# Mutating an antibody Fv against a universal stress protein

The target was a universal stress protein from Actinomycetes.

Target sequence (residues written without a prefix): MIVTGVDASPASLDALRWASRQAELTGAELRAVSAWRLPSFGYPVEYVDENIEGAVGEELERAVREALGREPRVPVTKVVVQGHPAPVLVEQSEGAELLVVGSHGRGAFAGMLLGSVSAHCVHHARCPVVVVRHPAAGPAA

Starting Fv (heavy chain H: and light chain L:, each numbered sequentially): VH: QVQLVQSGAEVKKPGASVKVSCKAFGYDFTLRPIHWVRQAPGQGLEWVGWIRPGNGATKYAQKFQGRVTMTRDTSISTAYMELSRLRSDDTAVYYCARRSNVYTSHALDVWGQGTMVTVSS VL: DIQMTQSPSSVSASVGDRVTIACRASQDIDNYLNWYQQRPGKAPQLLIYAARNLYSGVPSRFSGSGSGTDFTLTINSLQPEDFATYYCQQSKNFILTFGGGTKLEIK

Predicted starting complex, target first:
Amino acid sequence: MIVTGVDASPASLDALRWASRQAELTGAELRAVSAWRLPSFGYPVEYVDENIEGAVGEELERAVREALGREPRVPVTKVVVQGHPAPVLVEQSEGAELLVVGSHGRGAFAGMLLGSVSAHCVHHARCPVVVVRHPAAGPAA
Amino acid sequence: QVQLVQSGAEVKKPGASVKVSCKAFGYDFTLRPIHWVRQAPGQGLEWVGWIRPGNGATKYAQKFQGRVTMTRDTSISTAYMELSRLRSDDTAVYYCARRSNVYTSHALDVWGQGTMVTVSS
Amino acid sequence: DIQMTQSPSSVSASVGDRVTIACRASQDIDNYLNWYQQRPGKAPQLLIYAARNLYSGVPSRFSGSGSGTDFTLTINSLQPEDFATYYCQQSKNFILTFGGGTKLEIK
């Protein structure tokens, strides 16, 4: 089983595409993982929880479709987990053959070599980690 | 091993309350909702509600609104369901079950062994 | 609320038979449908999630199909341990509704 983190950033989509190709070559299945957290504001928690979890799940569905098409070439399990993305990915990759992450996420900027989530996974995962680079366009200056 | 272990059988009189416990093992209790489902003798499964242990948020089936309270104690990884103003038709096995984190299913992937609650006059 | 109708309510079959159980939702639930097996005196166990996917450890003789409002569970080549009650359950919008169950009995 190969695990990949998805936040719909270009880097995460490239990571998902790479992980799918690797899974096909090795006969593995793919676990696509998105994480979400509760906001710190005083909203009614039951409404906020359901809305956020649902929205993250729909985004994950769209991301998998965008990266892999309507008929992925390998079995894909889509997983939505409450928690910070970095610990979530480490936990979800326990016993996995491989953890595949993008070099950076949605908060990427020019010159960033490794985002905090991918850096944490490299330091803490208990399986091999592949970091899939996506060149970020920097500002002209 | 992921498992849910429930409190023992209870016998109650009509009008009383019952509180059933469900202790979680082998995973982070705060990250997955716990559902409660009951089954009257010889009957099908009936959803009662869920609790999200991380923040205590709950949702109850309309039938039980106003009679059920779900709580948790995160320090001992335990969820509770309390049902008040018991009637004889509340006699059932009460199960706790964990919600799966697989998106499009939201299935109940781990179940407790069940707690028999008997309401008799 | 979304109502779930299972049919038949019971079925008699022999070891080796093929059995199909139907489940209908009162409105479109996409693929938010799960199947459970319950042996007498035991808690239910997840069998199939998201209409078609076998839960971990479930034998390949079980299969699920359908989307929208009409779903089926199929058991190929029944084994003695398959004689149980089967429930469908919808989970759309985080509100759960179970079908009435289908009791599979040995002929």

All structures and binding effects were computed rather than measured, and they may be mistaken.

1. The first variant combined H:G54E and H:Y103W and was predicted to bind more tightly than the starting Fv. In CDR-H3, the tyrosine had rested on G57 and V80. The larger tryptophan kept those contacts and the backbone hydrogen bond with K78, reached E53, G54 and E61 on the target's helix, and hydrogen-bonded to the G57 backbone. In CDR-H2, H:E54 gained a hydrogen bond to Q82, although H:L31 stopped packing there. Either mutation could have supplied the gain, and both entered the incumbent, the best design so far.

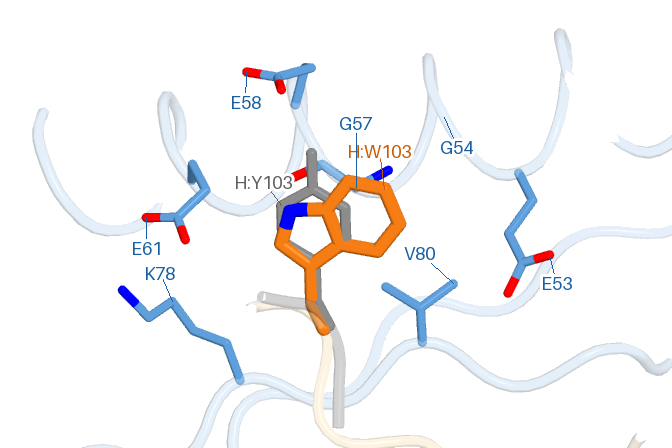
H:Y103W is shown with the old side chain in gray, the new one in orange, and target residues including G57, E61, K78 and V80 in blue. Dashes in these pictures mark polar contacts in a single prediction; the text counts only contacts that most of the models share.

2. With H:R52K, L:N31R and L:F94Y, the modelled interaction became much weaker. H:R52 in CDR-H2 had packed against W36, formed salt bridges with D49 and E53, and hydrogen-bonded to Q82. L:F94 in CDR-L3 had lain against E53, while L:N31 in CDR-L1 had no stable partner. The variant could not be placed reliably, so the cause remained unclear. The incumbent stayed.

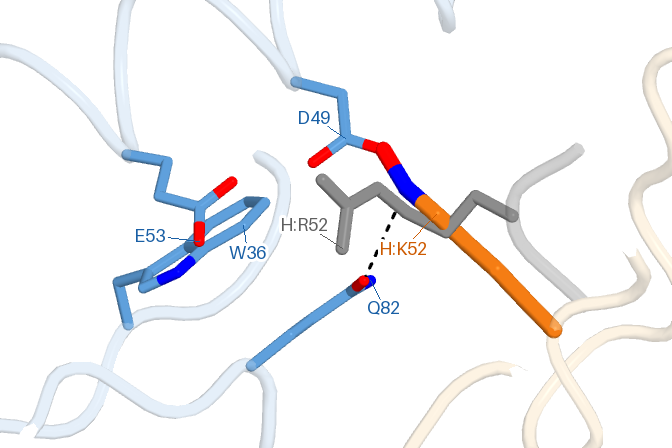
H:R52K is shown with W36, D49, E53 and Q82.

3. The combination of H:R52I, H:R99G and H:N101Y was computed to be strongly unfavorable and was dropped. Both arginines had paired with E53, and H:N101 in CDR-H3 had lain along a target strand, touching V79 and V81 and bonding backbone to backbone with V80. No dependable pose emerged, but removing positive charges beside an acidic helix was a plausible cost.

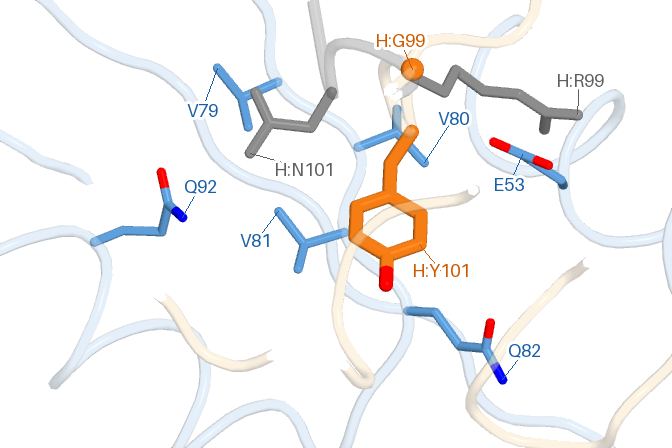
H:N101Y and H:R99G are laid onto the earlier design's pose beside E53, V79, V80 and V81.

4. A variant carrying H:R52D, H:E54T, H:K59N and H:N101W was a far poorer predicted binder than the incumbent. Its placement was uncertain. Aspartate would probably be repelled by D49 and E53, and asparagine could not preserve the salt bridge from H:K59 to E50. The residues meeting Q82 and the strand valines changed too, so no single cause could be assigned.

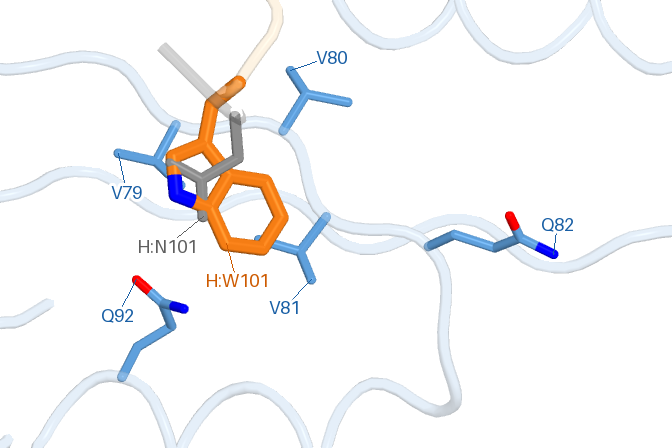
H:N101W is overlaid on the earlier design's pose near V79, V80, V81 and Q82.

5. Pairing H:T104E with L:F94Y left predicted binding about the same. H:T104 in CDR-H3 had only grazed E61, whereas glutamate packed against K78 and formed a salt bridge with it. The light-chain ring shifted from E53 to E50, H:L31 regained Q82, and H:W103 hydrogen-bonded to E61. The added contacts brought no clear benefit, and neither mutation was kept.

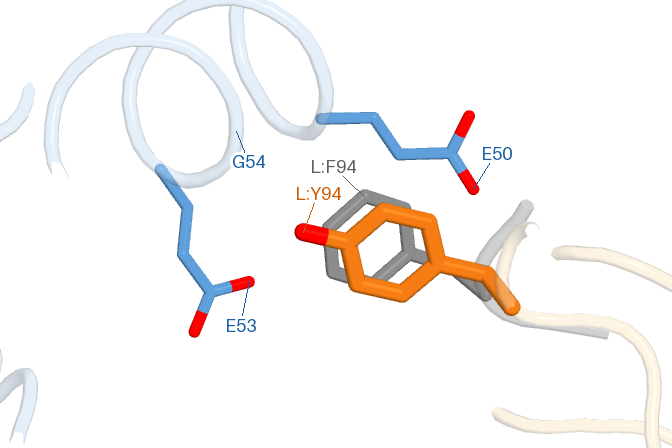
L:F94Y is shown beside E50, E53 and G54.

6. The Fv with H:R52Q, H:T58V and L:Y32R was predicted to bind much more weakly and was set aside. H:T58 and L:Y32 had merely brushed E46 and E58, respectively. Neutral glutamine could not replace the salt bridges of H:R52, a likely explanation, though there was no trustworthy structure to check it against.

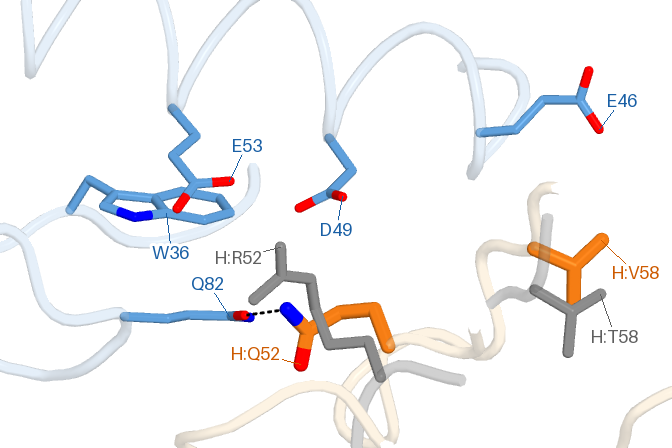
H:R52Q and H:T58V appear with W36, E46, D49, E53 and Q82.

7. Introducing H:N101L and L:F94Y made the modelled interaction far weaker than the incumbent's, and left the binding geometry unresolved. Because L:F94Y had been tolerated in variant 5, suspicion fell on H:N101L. Leucine might seem a natural partner for V79 and V81, but the polar asparagine may have helped shape the loop for its backbone bond with V80.

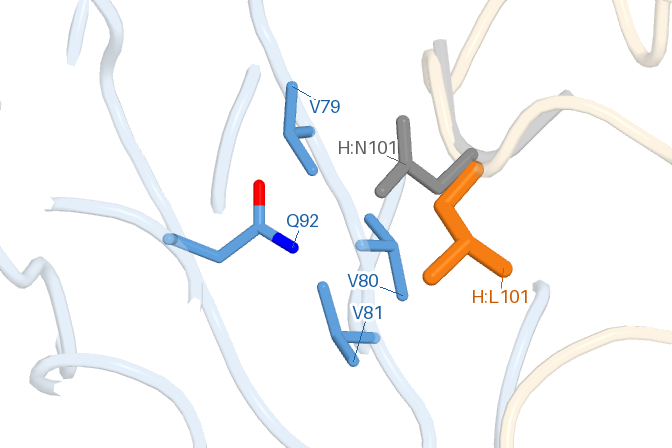
H:N101L is shown with V79, V80, V81 and Q92.

8. Together, H:V102D, H:W103Y and L:F94Y were computed to be highly unfavorable and were discarded. Aspartate put a charge where valine had packed on T77, and tyrosine gave up the broad indole that had spanned helix and strand. Either could have unsettled CDR-H3, although the new contacts could not be established.

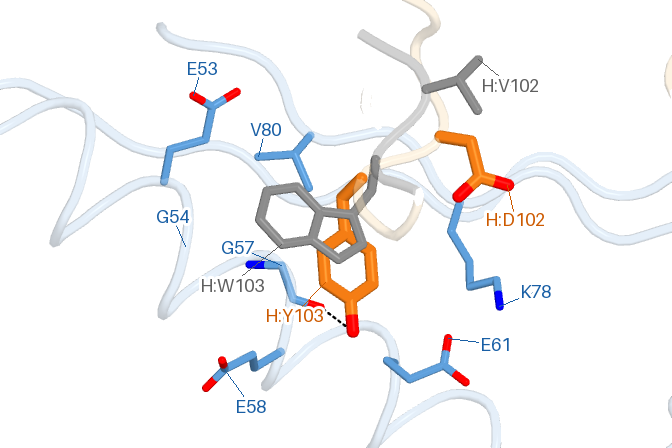
H:W103Y and H:V102D appear with target residues including G57, E61, K78 and V80.

9. The H:K59E and H:W103E variant was predicted to bind far worse than the incumbent. One glutamate faced E50, formerly the lysine's salt-bridge partner, and the other replaced a large ring near E53 and E61. The complex was poorly defined, but charge repulsion and lost packing were reasonable inferences.

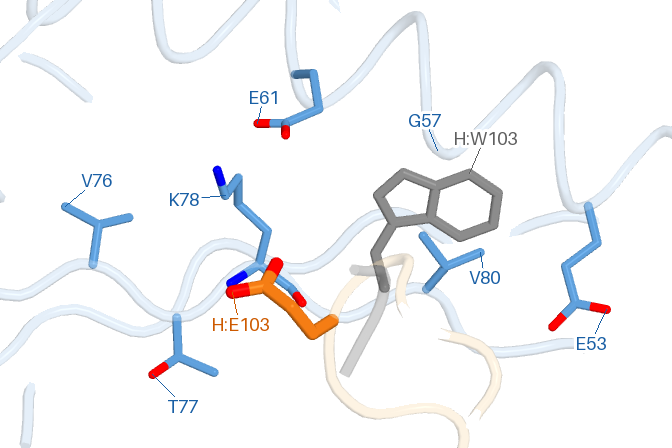
H:W103E is shown among target residues including E53, G57, E61, K78 and V80.

10. Combining H:R52K, H:K59N, H:R99Y and L:F94W gave a much poorer predicted binder, and the incumbent remained. Lysine preserved the charge at H:52, but the charges that H:K59 and H:R99 had offered E50 and E53 were gone, and the ring beside E53 grew. Without a credible pose, these effects could not be separated.

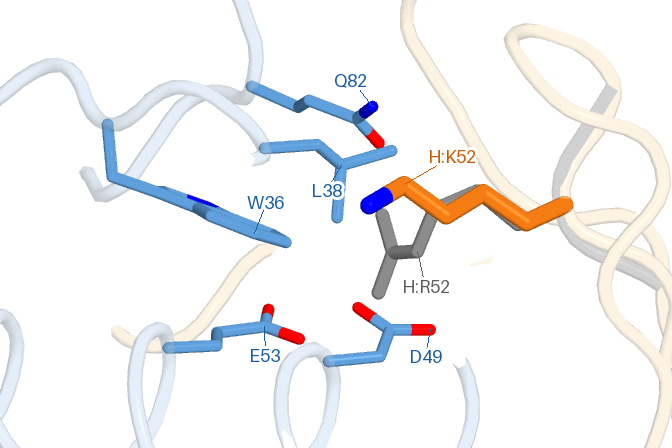
H:R52K is laid onto the earlier design's pose with W36, L38, D49, E53 and Q82.

11. With H:L31Y, H:E54H and H:N101M, the Fv was predicted to bind much more weakly, and none was retained. H:L31 in CDR-H1 had skimmed Q82, G83 and E91, and H:E54 had hydrogen-bonded to Q82. The variant found no convincing position. As in variant 7, losing H:N101 may have mattered, though the other mutations could have contributed.

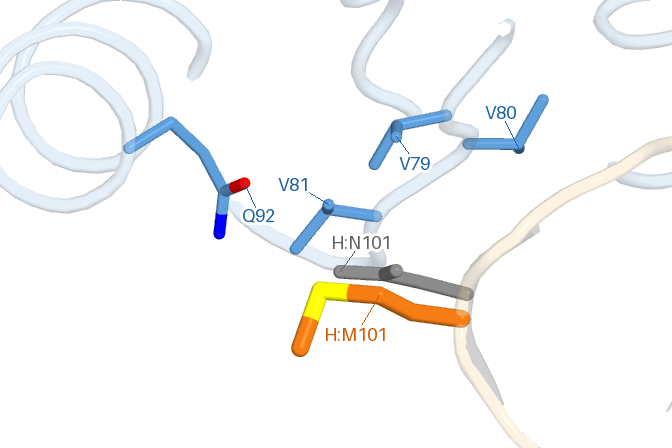
H:N101M appears beside V79, V80, V81 and Q92.

12. With H:D28T, H:L31F, H:R52K and H:N55S, the modelled interaction became much stronger. H:T28 hydrogen-bonded to E91 through both backbone and side chain, where aspartate had made no lasting contact. H:F31 packed on V81, P87, V88 and E91, a largely nonpolar patch suited to an aromatic ring. H:K52 kept the salt bridges to D49 and E53 but lost W36 and Q82, and H:S55 drew back from L38 and V45. Elsewhere, H:W103 gained a hydrogen bond to E61 and H:E54 lost its bond to Q82. The new CDR-H1 contacts seemed the likeliest source of the gain, and all four mutations passed into the new incumbent.

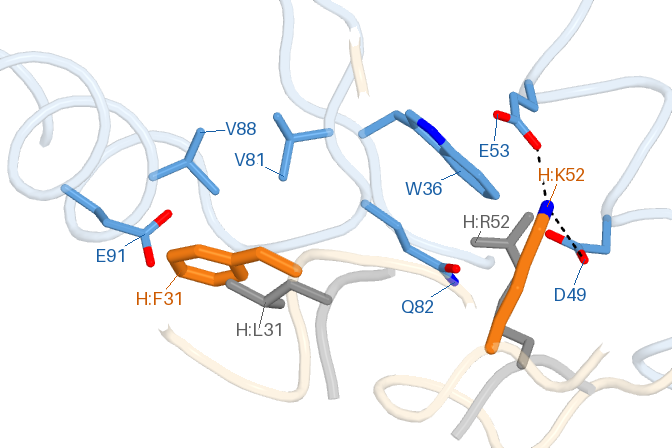
H:R52K and H:L31F are shown with target residues including D49, E53, V81, V88 and E91.

13. The set H:T28M, H:F31E, H:S55K and H:A57Y was computed to be strongly unfavorable and was rejected. Methionine lacked the hydroxyl that had bonded to E91, and glutamate brought a like charge near E91 in place of the ring. Tyrosine might also have crowded V45, which the small H:A57 had touched. With the pose uncertain, these explanations remained tentative.

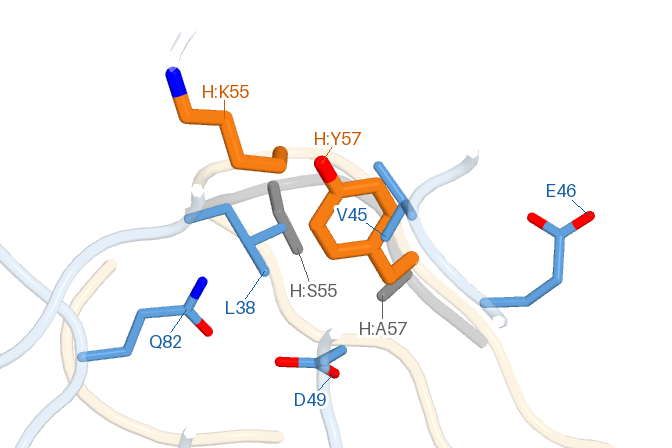
H:A57Y and H:S55K are overlaid on the earlier design's pose near L38, V45, E46, D49 and Q82.

14. A variant with H:F31Y, H:K52H and H:S55D was predicted to bind far worse than the incumbent. It could not be positioned with confidence. Histidine, being mostly neutral, would probably pair poorly with D49 and E53, while aspartate added negative charge nearby. The tyrosine hydroxyl may also have suited the P87 and V88 patch badly.

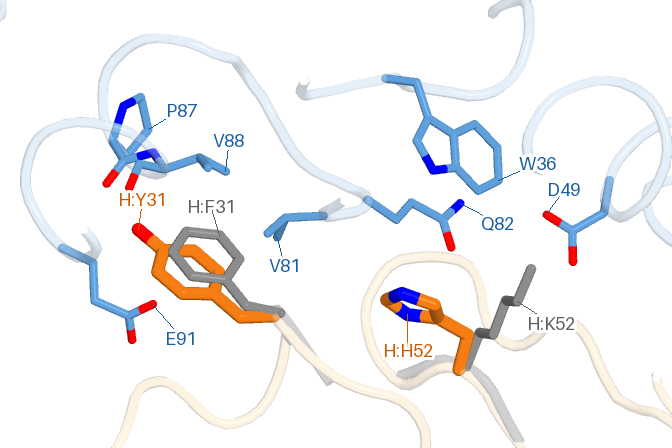
H:F31Y and H:K52H are laid onto the earlier design's pose with target residues including D49, V81, P87 and V88.

15. The CDR-H3 mutations H:V102N, H:T104E and H:H106R produced a better predicted binder. H:E104 formed a salt bridge with K78, and L:Y32 gained a hydrogen bond to E61. H:N102 only brushed T77, on which valine had packed, and neither residue at H:106 held a steady contact. The same salt bridge had brought no net gain in variant 5, so it could not be given sole credit. This variant became the incumbent.

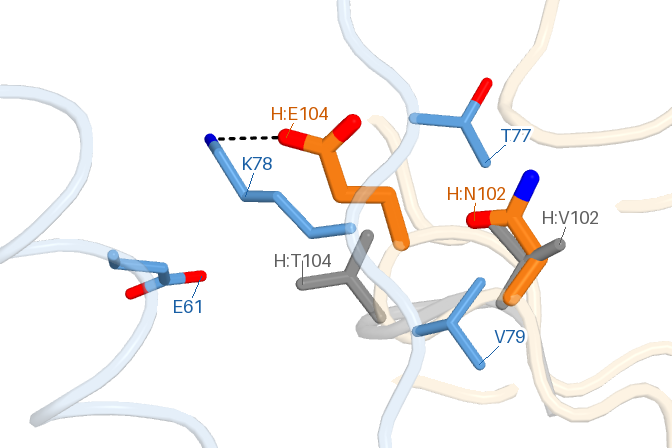
H:V102N and H:T104E appear with E61, T77, K78 and V79.

16. After H:E54L and L:F94Y, the modelled interaction was weaker. Leucine packed on Q82 as glutamate had, and tyrosine kept E50 while trading packing on E53 for a hydrogen bond. However, H:W50 and H:K59 no longer packed on E50, and L:Y32 lost its bond to E61. These indirect losses may have outweighed the new bond, and the incumbent stood.

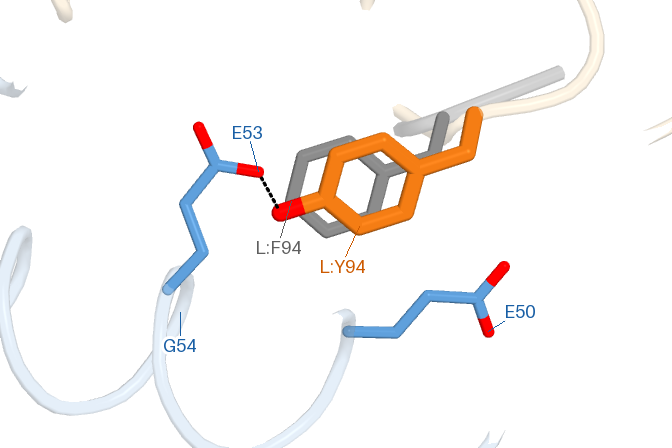
L:F94Y is shown with E50, E53 and G54.

17. The variant bearing H:F31N and H:N102Y was predicted to bind much more weakly and was not kept. Asparagine still touched V81 and hydrogen-bonded to the Q82 backbone, but gave up the ring's packing on G83, P87, V88 and E91. H:Y102 gained packing on T77 and V79, while H:W103 lost G54. Uncovering the nonpolar patch probably cost more than the new contacts returned.

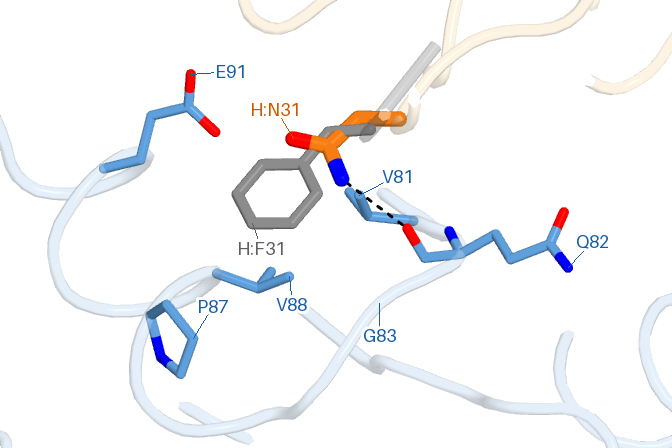
H:F31N is shown with V81, Q82, G83, P87, V88 and E91.

The best design overall was variant 15, a far better predicted binder than the starting Fv, with a confidently modelled interface. It carried H:D28T, H:L31F, H:R52K, H:G54E, H:N55S, H:V102N, H:Y103W, H:T104E and H:H106R, and its light chain was unchanged.

Final Fv: VH: QVQLVQSGAEVKKPGASVKVSCKAFGYTFTFRPIHWVRQAPGQGLEWVGWIKPESGATKYAQKFQGRVTMTRDTSISTAYMELSRLRSDDTAVYYCARRSNNWESRALDVWGQGTMVTVSS VL: DIQMTQSPSSVSASVGDRVTIACRASQDIDNYLNWYQQRPGKAPQLLIYAARNLYSGVPSRFSGSGSGTDFTLTINSLQPEDFATYYCQQSKNFILTFGGGTKLEIK

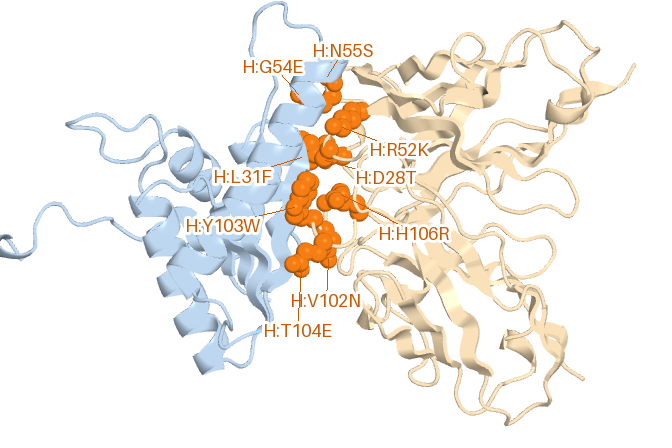
The final complex is shown with the target in pale blue, the binder in pale orange, and side chains that differ from the start as orange spheres.

Because mutations always came in groups, the preferences of individual positions were inferred. The predictions favored positive side chains facing the target's acidic helix: lysine or arginine at H:52 for D49 and E53, H:K59 for E50, and H:R99 for E53. They also favored phenylalanine at H:31 over V81, P87 and V88, and tryptophan at H:103 between the helix and the strand bearing K78 and V80. That strand was held by backbone hydrogen bonds from H:N101 and H:W103. Around these anchors, the best model used hydrogen-bonding residues at H:28 and L:32 for E91 and E61, glutamate at H:104 for K78, and phenylalanine at L:94 against E50 and E53.

The predictions argued against neutralizing or reversing the charges at H:52, H:59 and H:99, and against smaller polar or acidic residues at H:31 and H:103. Every variant that replaced H:N101 with a hydrophobic or aromatic residue was predicted to bind far worse, and none with tyrosine or tryptophan at L:94 was predicted to bind better.